# A nanobody against ribosome hibernation promoting factor

The binder covers a mostly helical face of ribosome hibernation promoting factor from Planctomycetota, along with the adjoining strands. The patch is rich in lysine and arginine, with an exposed glutamate and a cluster of nonpolar side chains. All structures and binding outcomes here come from computation, and none has been measured.

Target sequence: MQLTVKSRHVEVPEEIRKYAETKASKLPRFLDRISAIEFVLDQESDLWTAELIVKVDRASDFVAKETGPDRYALIDSIVEKVERQLIRHKEKVKDHHPRQNH

Starting nanobody: QVQLQESGGGLVQAGGSLRLSCAASGRTFGIYVMGWFRQAPGKEREFVAAVLINFGKTYNADSVKGRFTISRDNAKNTVSLQMNSLKPEDTAVYYCAAEGDDDDEPGRYGYWGQGTQVTVSS

A model of the two together, with the target as the first chain:
């Protein structure tokens, strides 16, 4: 399982890299088939675009993307968005769990 | 609630080695970072090392890089700090710390042990 932080146009400062890696490190608790977690951070003028891609074996990716002025807030927001997607996925799997009869 | 218990501190000669251990107990499922901090008398507490529980990726402070190695045993909810080539300036109380679900920011550790003394004689 790989965890990467990259940018197409700028260098990612070490502190931002550590922040993104740490926030994303909780995501595997929700789904064990994750093969990669990727952040992409880019800047256009005064705005940043952050994208989080969670790649899953034999399934569709989980993706969030957001634009804003604050890199830390963007990382927080896109991690939360993907976390909610993973929780919903986990709840969908639980709907096939056998029910207790009365 | 998570409880952290350090062990392995003591007195050692400069150039020697020690291995610290930290055992986590209680509601440990939500812990995703564990690490070590230290505080010498009259100084602020400083970061030493951390490990991402789910990835095994480690971080070290520059002052200990190449000398200290953090490792994890997820089956036992334990992290260890192997300290080699110890120097008198490594003398401090060493604290185990953990970050879990209820923390909002990286590096904001909500769970702390009571600390273990490490003393390095010259």
């Amino acid at each position: 399982m790989q965890l990467t932080v990259k940018s197409r146009h700028v260098e990612v400062p070490e502190e931002i890299r550590k922040y993104a890696e740490t926030k994303a490190s909780k995501l595997p608790r929700f789904l064990d088939r994750i093969s990669a977690i990727e952040f992409v951070l880019d800047q256009e003028s005064d705005l940043w675009t952050a994208e989080l891609i969670v790649k899953v074996d034999r399934a569709s990716d989980f993706v969030a993307k957001e634009t804003g002025p604050d890199r830390y807030a963007l990382i927080d927001s896109i991690v939360e968005k993907v976390e909610r997607q993973l929780i919903r996925h986990k709840e969908k799997v639980k709907d096939h769990h056998p029910r207790q009869n009365h | 609630q998570v409880q952290l218990q350090e062990s392995g501190g003591g007195l050692v000669q400069a150039g020697g080695s020690l291995r610290l251990s930290c055992a986590a107990s209680g509601r440990t499922f939500g812990i995703y970072v564990m690490g070590w901090f230290r505080q010498a008398p009259g100084k602020e507490r400083e970061f030493v090392a951390a490990v991402l529980i789910n990835f095994g990726k480690t971080y070290n402070a520059d002052s200990v890089k190449g000398r200290f190695t953090i490792s994890r045993d997820n089956a036992k909810n334990t992290v260890s700090l192997q300290m080699n080539s110890l120097k008198p300036e490594d003398t401090a109380v060493y604290y185990c710390a953990a970050e879990g679900d209820d923390d909002d920011e990286p590096g904001r550790y909500g769970y702390w042990g009571q600390g273990t003394q490490v003393t390095v004689s010259s």

Residues are numbered sequentially along each chain, without an antibody numbering scheme. At the start, the binder's CDR2 makes the broadest contact: L52 lies against target E21 and S25, N54 hydrogen-bonds to the backbone of target S25, and F55 nestles among target M1, L3, S25, P28 and I37. The starting design is the first running best.

## D101→E

Binder D101, in CDR3, rests against target R29 and forms a salt bridge with it. There is reason to expect that D101→E leaves binding about as strong as before.

The longer glutamate only grazes R29, while binder D103 gains a backbone hydrogen bond to target K26. That bond and the retained negative charge may offset the lost bridge. The running best is unchanged.

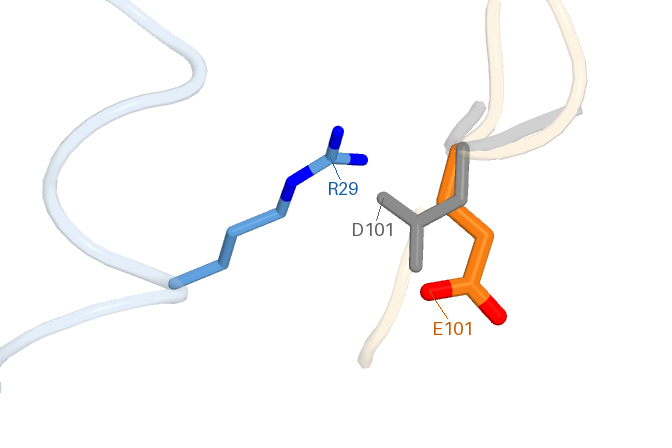
D101→E beside target R29, with the old binder overlaid on the new pose, the old side chain gray, the new one orange and target residues blue. Each close-up shows one of several predicted models, with close polar atoms joined by dashes; the text goes by what most predictions agree on, which may be fewer bonds.

## Y59→R/P106→Y

Binder Y59, in CDR2, leans on target K18 and hydrogen-bonds to target E21. Binder P106, in CDR3, sits against target Y19, T22 and K23. Predicted binding with Y59→R/P106→Y worsens.

No reliable pose emerges. Arginine could be repelled by K18, and tyrosine could crowd the space proline fills, but the two effects cannot be separated. Neither change is kept.

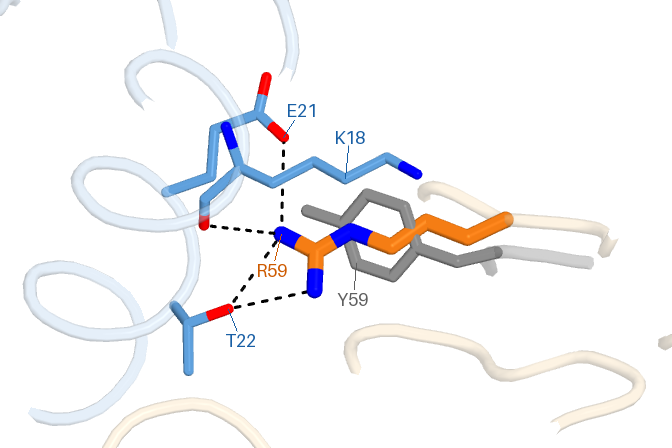
Y59→R with target K18, E21 and T22.

## F29→W/K57→R

Binder F29, in CDR1, has no lasting contact with the target, while binder K57, in CDR2, lies along target E21 and forms a salt bridge with it. Within the binder, F29→W/K57→R decreases predicted affinity.

The model cannot place this variant with confidence. Both side chains grow, but the loss cannot be assigned to either one. Both changes are dropped.

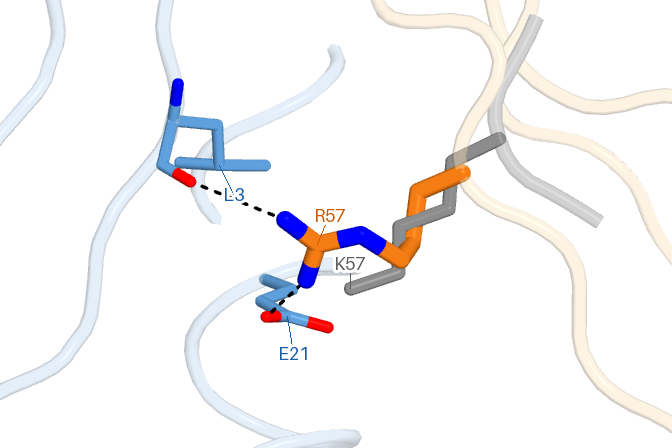
K57→R with target L3 and E21.

## Y59→E

This change alone replaces the binder tyrosine that touches target K18 and hydrogen-bonds to target E21. If Y59→E is engineered into the binder, the target is predicted to find it a looser partner.

The docking becomes uncertain. Glutamate might attract K18, but it also brings a negative charge toward E21 and gives up the ring, which could explain the decline. Y59 stays.

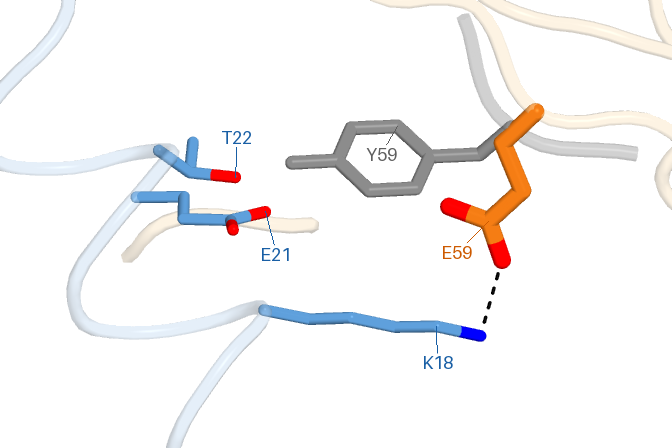
Y59→E with target K18, E21 and T22.

## Y59→I

Isoleucine offers an uncharged replacement for the same tyrosine and its contacts with target K18 and E21. With Y59→I, the binder may well bind less avidly, according to the model.

Again there is no dependable pose, and the change is discarded. Positive, negative and aliphatic replacements have all fared worse, though arginine came with a second change. The position probably benefits from tyrosine's combination of a flat ring for K18 and a hydroxyl that reaches E21.

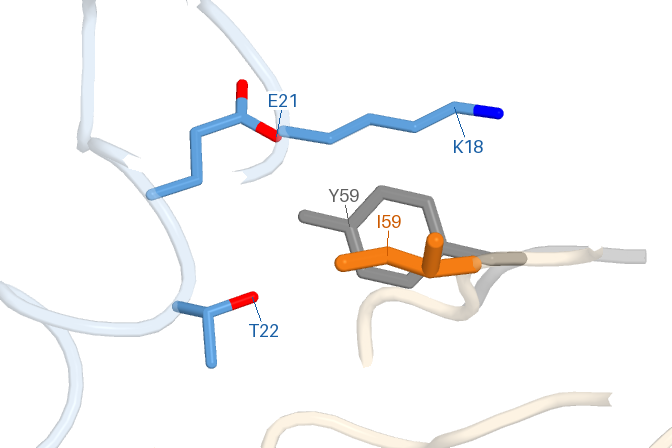
Y59→I with target K18, E21 and T22.

## I53→W

Binder I53 lies in CDR2 between two contacting residues but makes no consistent target contact itself. There is reason to expect that I53→W makes binding weaker.

The complex has no well-defined arrangement, and no lost contact of I53 explains this. The bulky indole may distort the loop that presents binder L52, N54 and F55. I53 is retained.

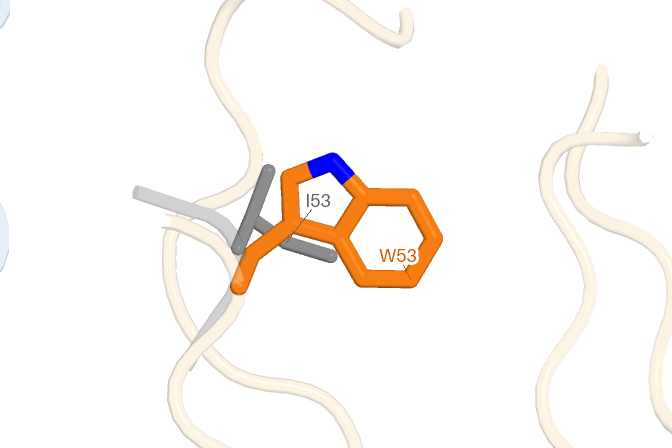
Close-up of binder I53→W.

## Y32→F

Binder Y32, in CDR1, presses against target K26. Computed binding with Y32→F improves.

Phenylalanine keeps the same contact, so the contacts alone do not explain the gain. A ring can lie along the hydrocarbon part of a lysine without a hydroxyl, and removing that group may lower the cost of shedding water. This variant becomes the running best.

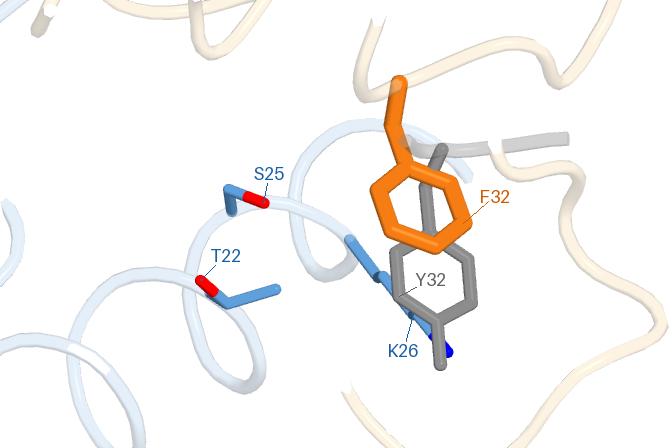
Y32→F with target T22, S25 and K26.

## K57→R with F32 in place

In the running best, binder K57 forms a salt bridge with target E21. Made alone, the K57→R change greatly decreases predicted affinity.

No trustworthy pose is found. Arginine preserves the charge, so its broader tip may fit poorly in this version of the interface, though there are no contacts to confirm that. K57 stays.

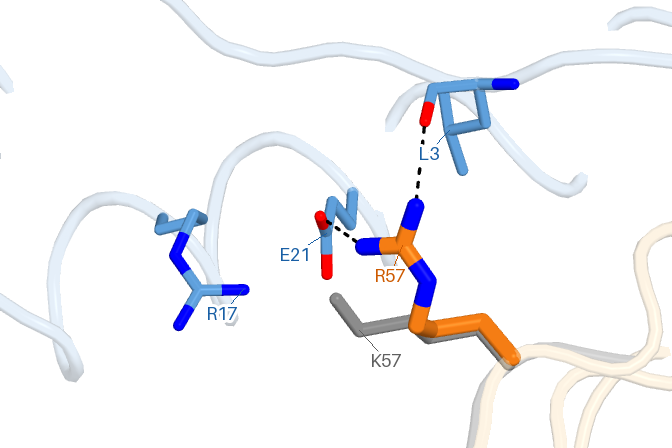
K57→R with target L3, R17 and E21.

## G100→S

Binder G100, in CDR3, only brushes target K26. If G100→S is introduced, the target is expected to find the binder a tighter partner.

The serine makes no persistent target contact, but the pose shifts. Binder F29 now meets target R29, binder L52 reaches target T22, and binder G107 gains a backbone hydrogen bond to target K23. Meanwhile, binder P106 leaves target Y19, T22 and K23. Serine allows fewer backbone conformations than glycine, so it may steer CDR3 toward a shape that seats the other loops better. The change joins the running best.

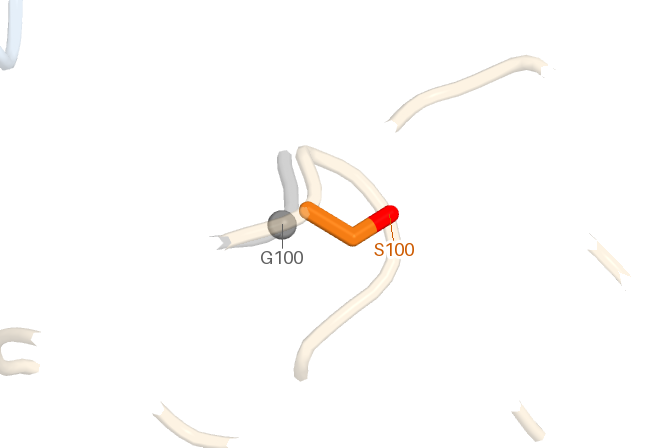
G100→S, with the old binder overlaid on the new pose.

## F29→A

In the shifted pose, binder F29 lies against target R29. With F29→A, the model suggests that the binder may well bind more avidly.

Alanine makes a backbone hydrogen bond to target R29, while the bond from binder G107 to target K23 disappears. Removing the ring plausibly lets the arginine approach the CDR1 main chain. A preference for a small residue also fits the earlier tryptophan variant, although that carried a second change and preceded the shift. A29 is carried forward.

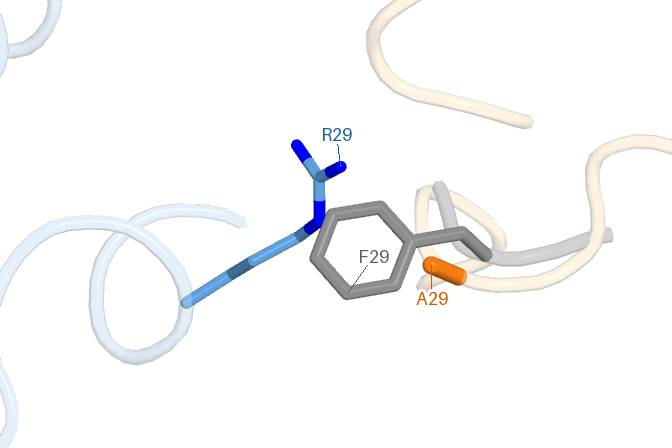
Binder F29→A with target R29.

## L52→T

Binder L52 now spans E21, T22 and S25 on the target helix. There is reason to expect that L52→T makes binding much weaker.

The model settles on no convincing pose. Threonine is shorter and more polar, and it probably cannot fill the space that leucine covers at the center of the interface. The running best keeps L52.

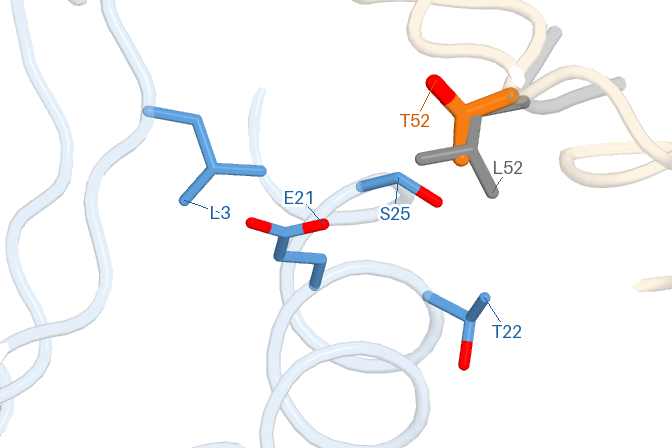
L52→T with target L3, E21, T22 and S25.

## K57→R with A29, F32 and S100 in place

Binder K57 now lies along target E21 and pairs with its charge, but it is also near the positive target R17. Predicted binding with K57→R holds about steady.

Arginine keeps both interactions with E21, adds a hydrogen bond to the backbone of target L3, and no longer sits close to R17. However, binder F55 loses touch with target I37, so gains and losses may cancel. The contrast with the earlier large drop suggests that the shifted pose accommodates arginine better. The running best is unchanged.

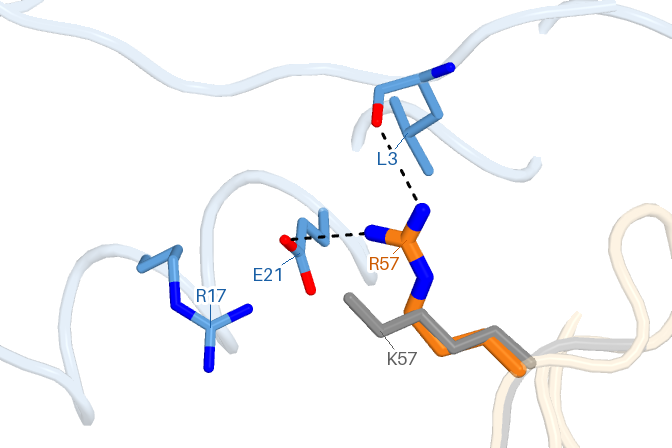
K57→R with target L3, R17 and E21.

## D101→Q

Binder D101 now contacts target K26, R29 and F30 and still forms its salt bridge with R29. The D101→Q change decreases the binder's computed affinity.

Glutamine touches the same residues but cannot form the bridge. Since the similarly sized glutamate was tolerated in the starting design, even without a bridge, negative charge seems to matter beside this basic patch. D101 stays.

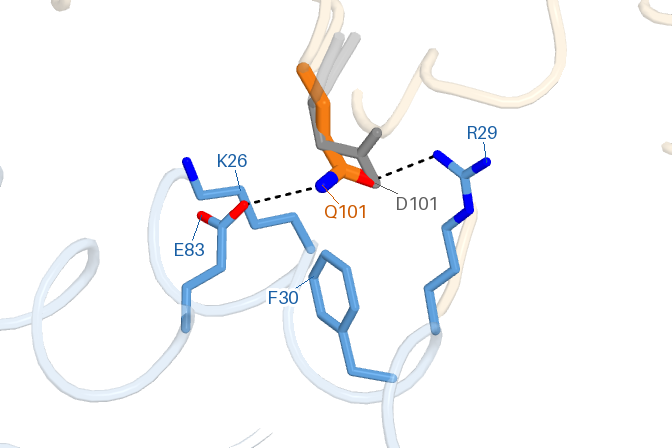
D101→Q with target K26, R29, F30 and E83.

## E99→S/E105→P

Both positions are in the binder's CDR3: E99 forms a salt bridge with target K23, and E105 has no regular target contact. If E99→S/E105→P is built in, the target is predicted to find the binder a far looser partner.

Neither new residue engages the target steadily. The bridge to K23 is gone, as is the hydrogen bond from binder A29 to target R29, although binder K57 is no longer close to target R17. Losing the bridge is a plausible cause, but the proline could also contribute. The pair is rejected.

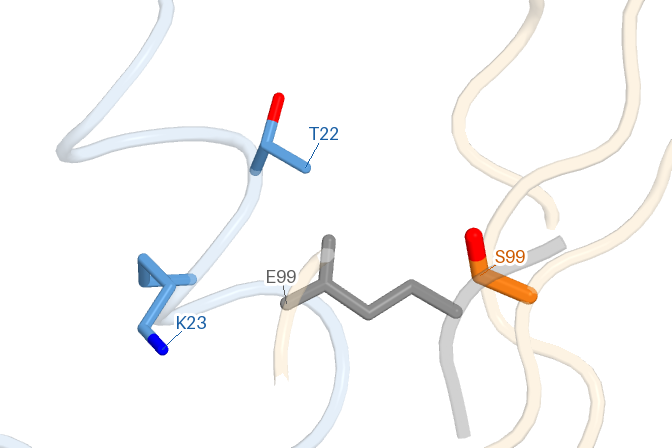
E99→S with target T22 and K23.

## K57→R/E105→P

Binder K57 is paired with target E21 and near target R17, while binder E105 has no lasting partner on the target. With K57→R/E105→P, the binder may well bind more avidly, by prediction.

R57 again keeps its hold on E21, bonds to the backbone of target L3 and avoids R17. This time binder F55 stays on target I37. P105 makes no steady contact and may act by stiffening CDR3.

Arginine alone made little difference on this background, so proline appears to contribute, either independently or together with R57. That also casts suspicion on E99→S in the previous variant, though it was never tested alone. Both changes enter the running best.

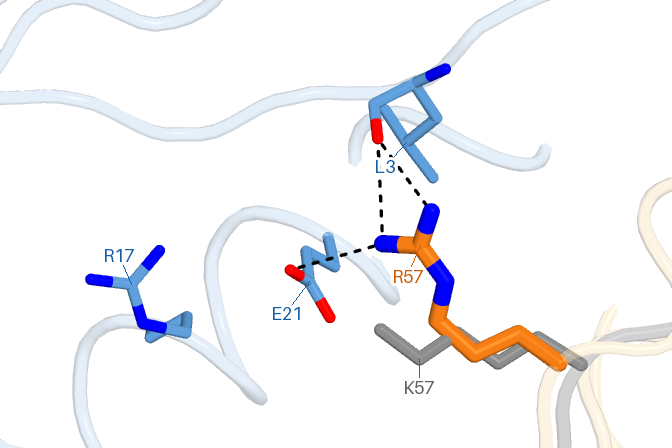
K57→R with target L3, R17 and E21.

## G107→V

Binder G107, in CDR3, now makes no consistent contact with the target. There is reason to expect that G107→V makes binding weaker.

Valine gains no contact, and binder R108 is no longer near the like-charged target K23, which would ordinarily help. The contacts therefore do not explain the result. The loop may need a turn that glycine permits and branched valine resists. G107 is kept.

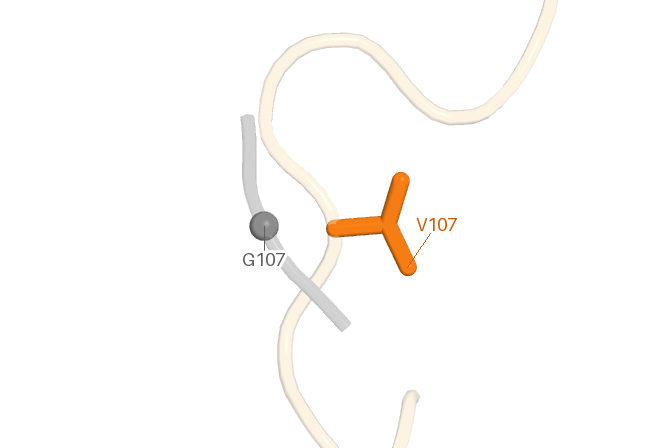
Close-up of binder G107→V.

## The final design

The best design overall carries F29→A/Y32→F/K57→R/G100→S/E105→P. It is predicted to bind far better than the starting nanobody, and its interface is modelled with confidence.

Final sequence: QVQLQESGGGLVQAGGSLRLSCAASGRTAGIFVMGWFRQAPGKEREFVAAVLINFGRTYNADSVKGRFTISRDNAKNTVSLQMNSLKPEDTAVYYCAAESDDDDPPGRYGYWGQGTQVTVSS

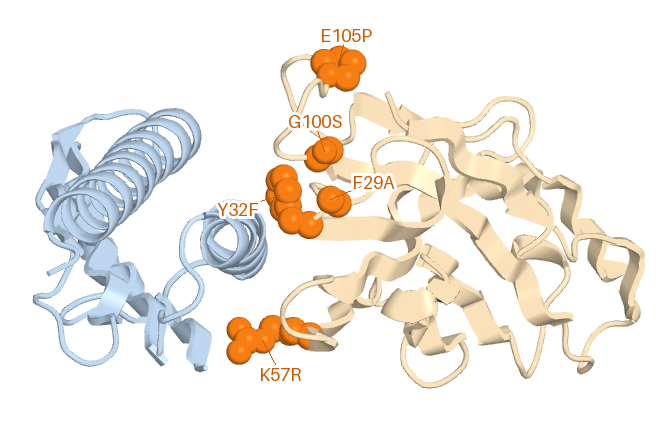
The whole final complex, with the target pale blue, the binder pale orange and the side chains that differ from the start as orange spheres.

## What this target wants

The predictions favor a CDR2 that fits closely to the target's helix and nonpolar cluster. Binder position 52 suits a leucine spanning target E21, T22 and S25, and position 59 suits a tyrosine serving target K18 and E21. Position 57 carries a positive charge for target E21, with arginine favored only in the shifted pose and alongside P105. Binder N54 and F55 hold the area around target S25 and P28, though neither was varied.

The target's basic residues are met by acids in CDR3: binder E99 pairs with target K23, and binder D101 and D102 pair with target R29. In CDR1, the predictions favor a plain aromatic ring at position 32, against target T22 and K26, and a small residue at position 29 whose backbone can meet target R29. Loop shape appears to matter too, with binder S100, P105 and G107 preferred despite having no steady target contacts.

The predictions argue against shortening binder L52, replacing Y59, neutralizing D101 or, less certainly, removing the acid at 99. They also disfavor added bulk at binder positions 53 and 107, even though neither residue holds the target directly.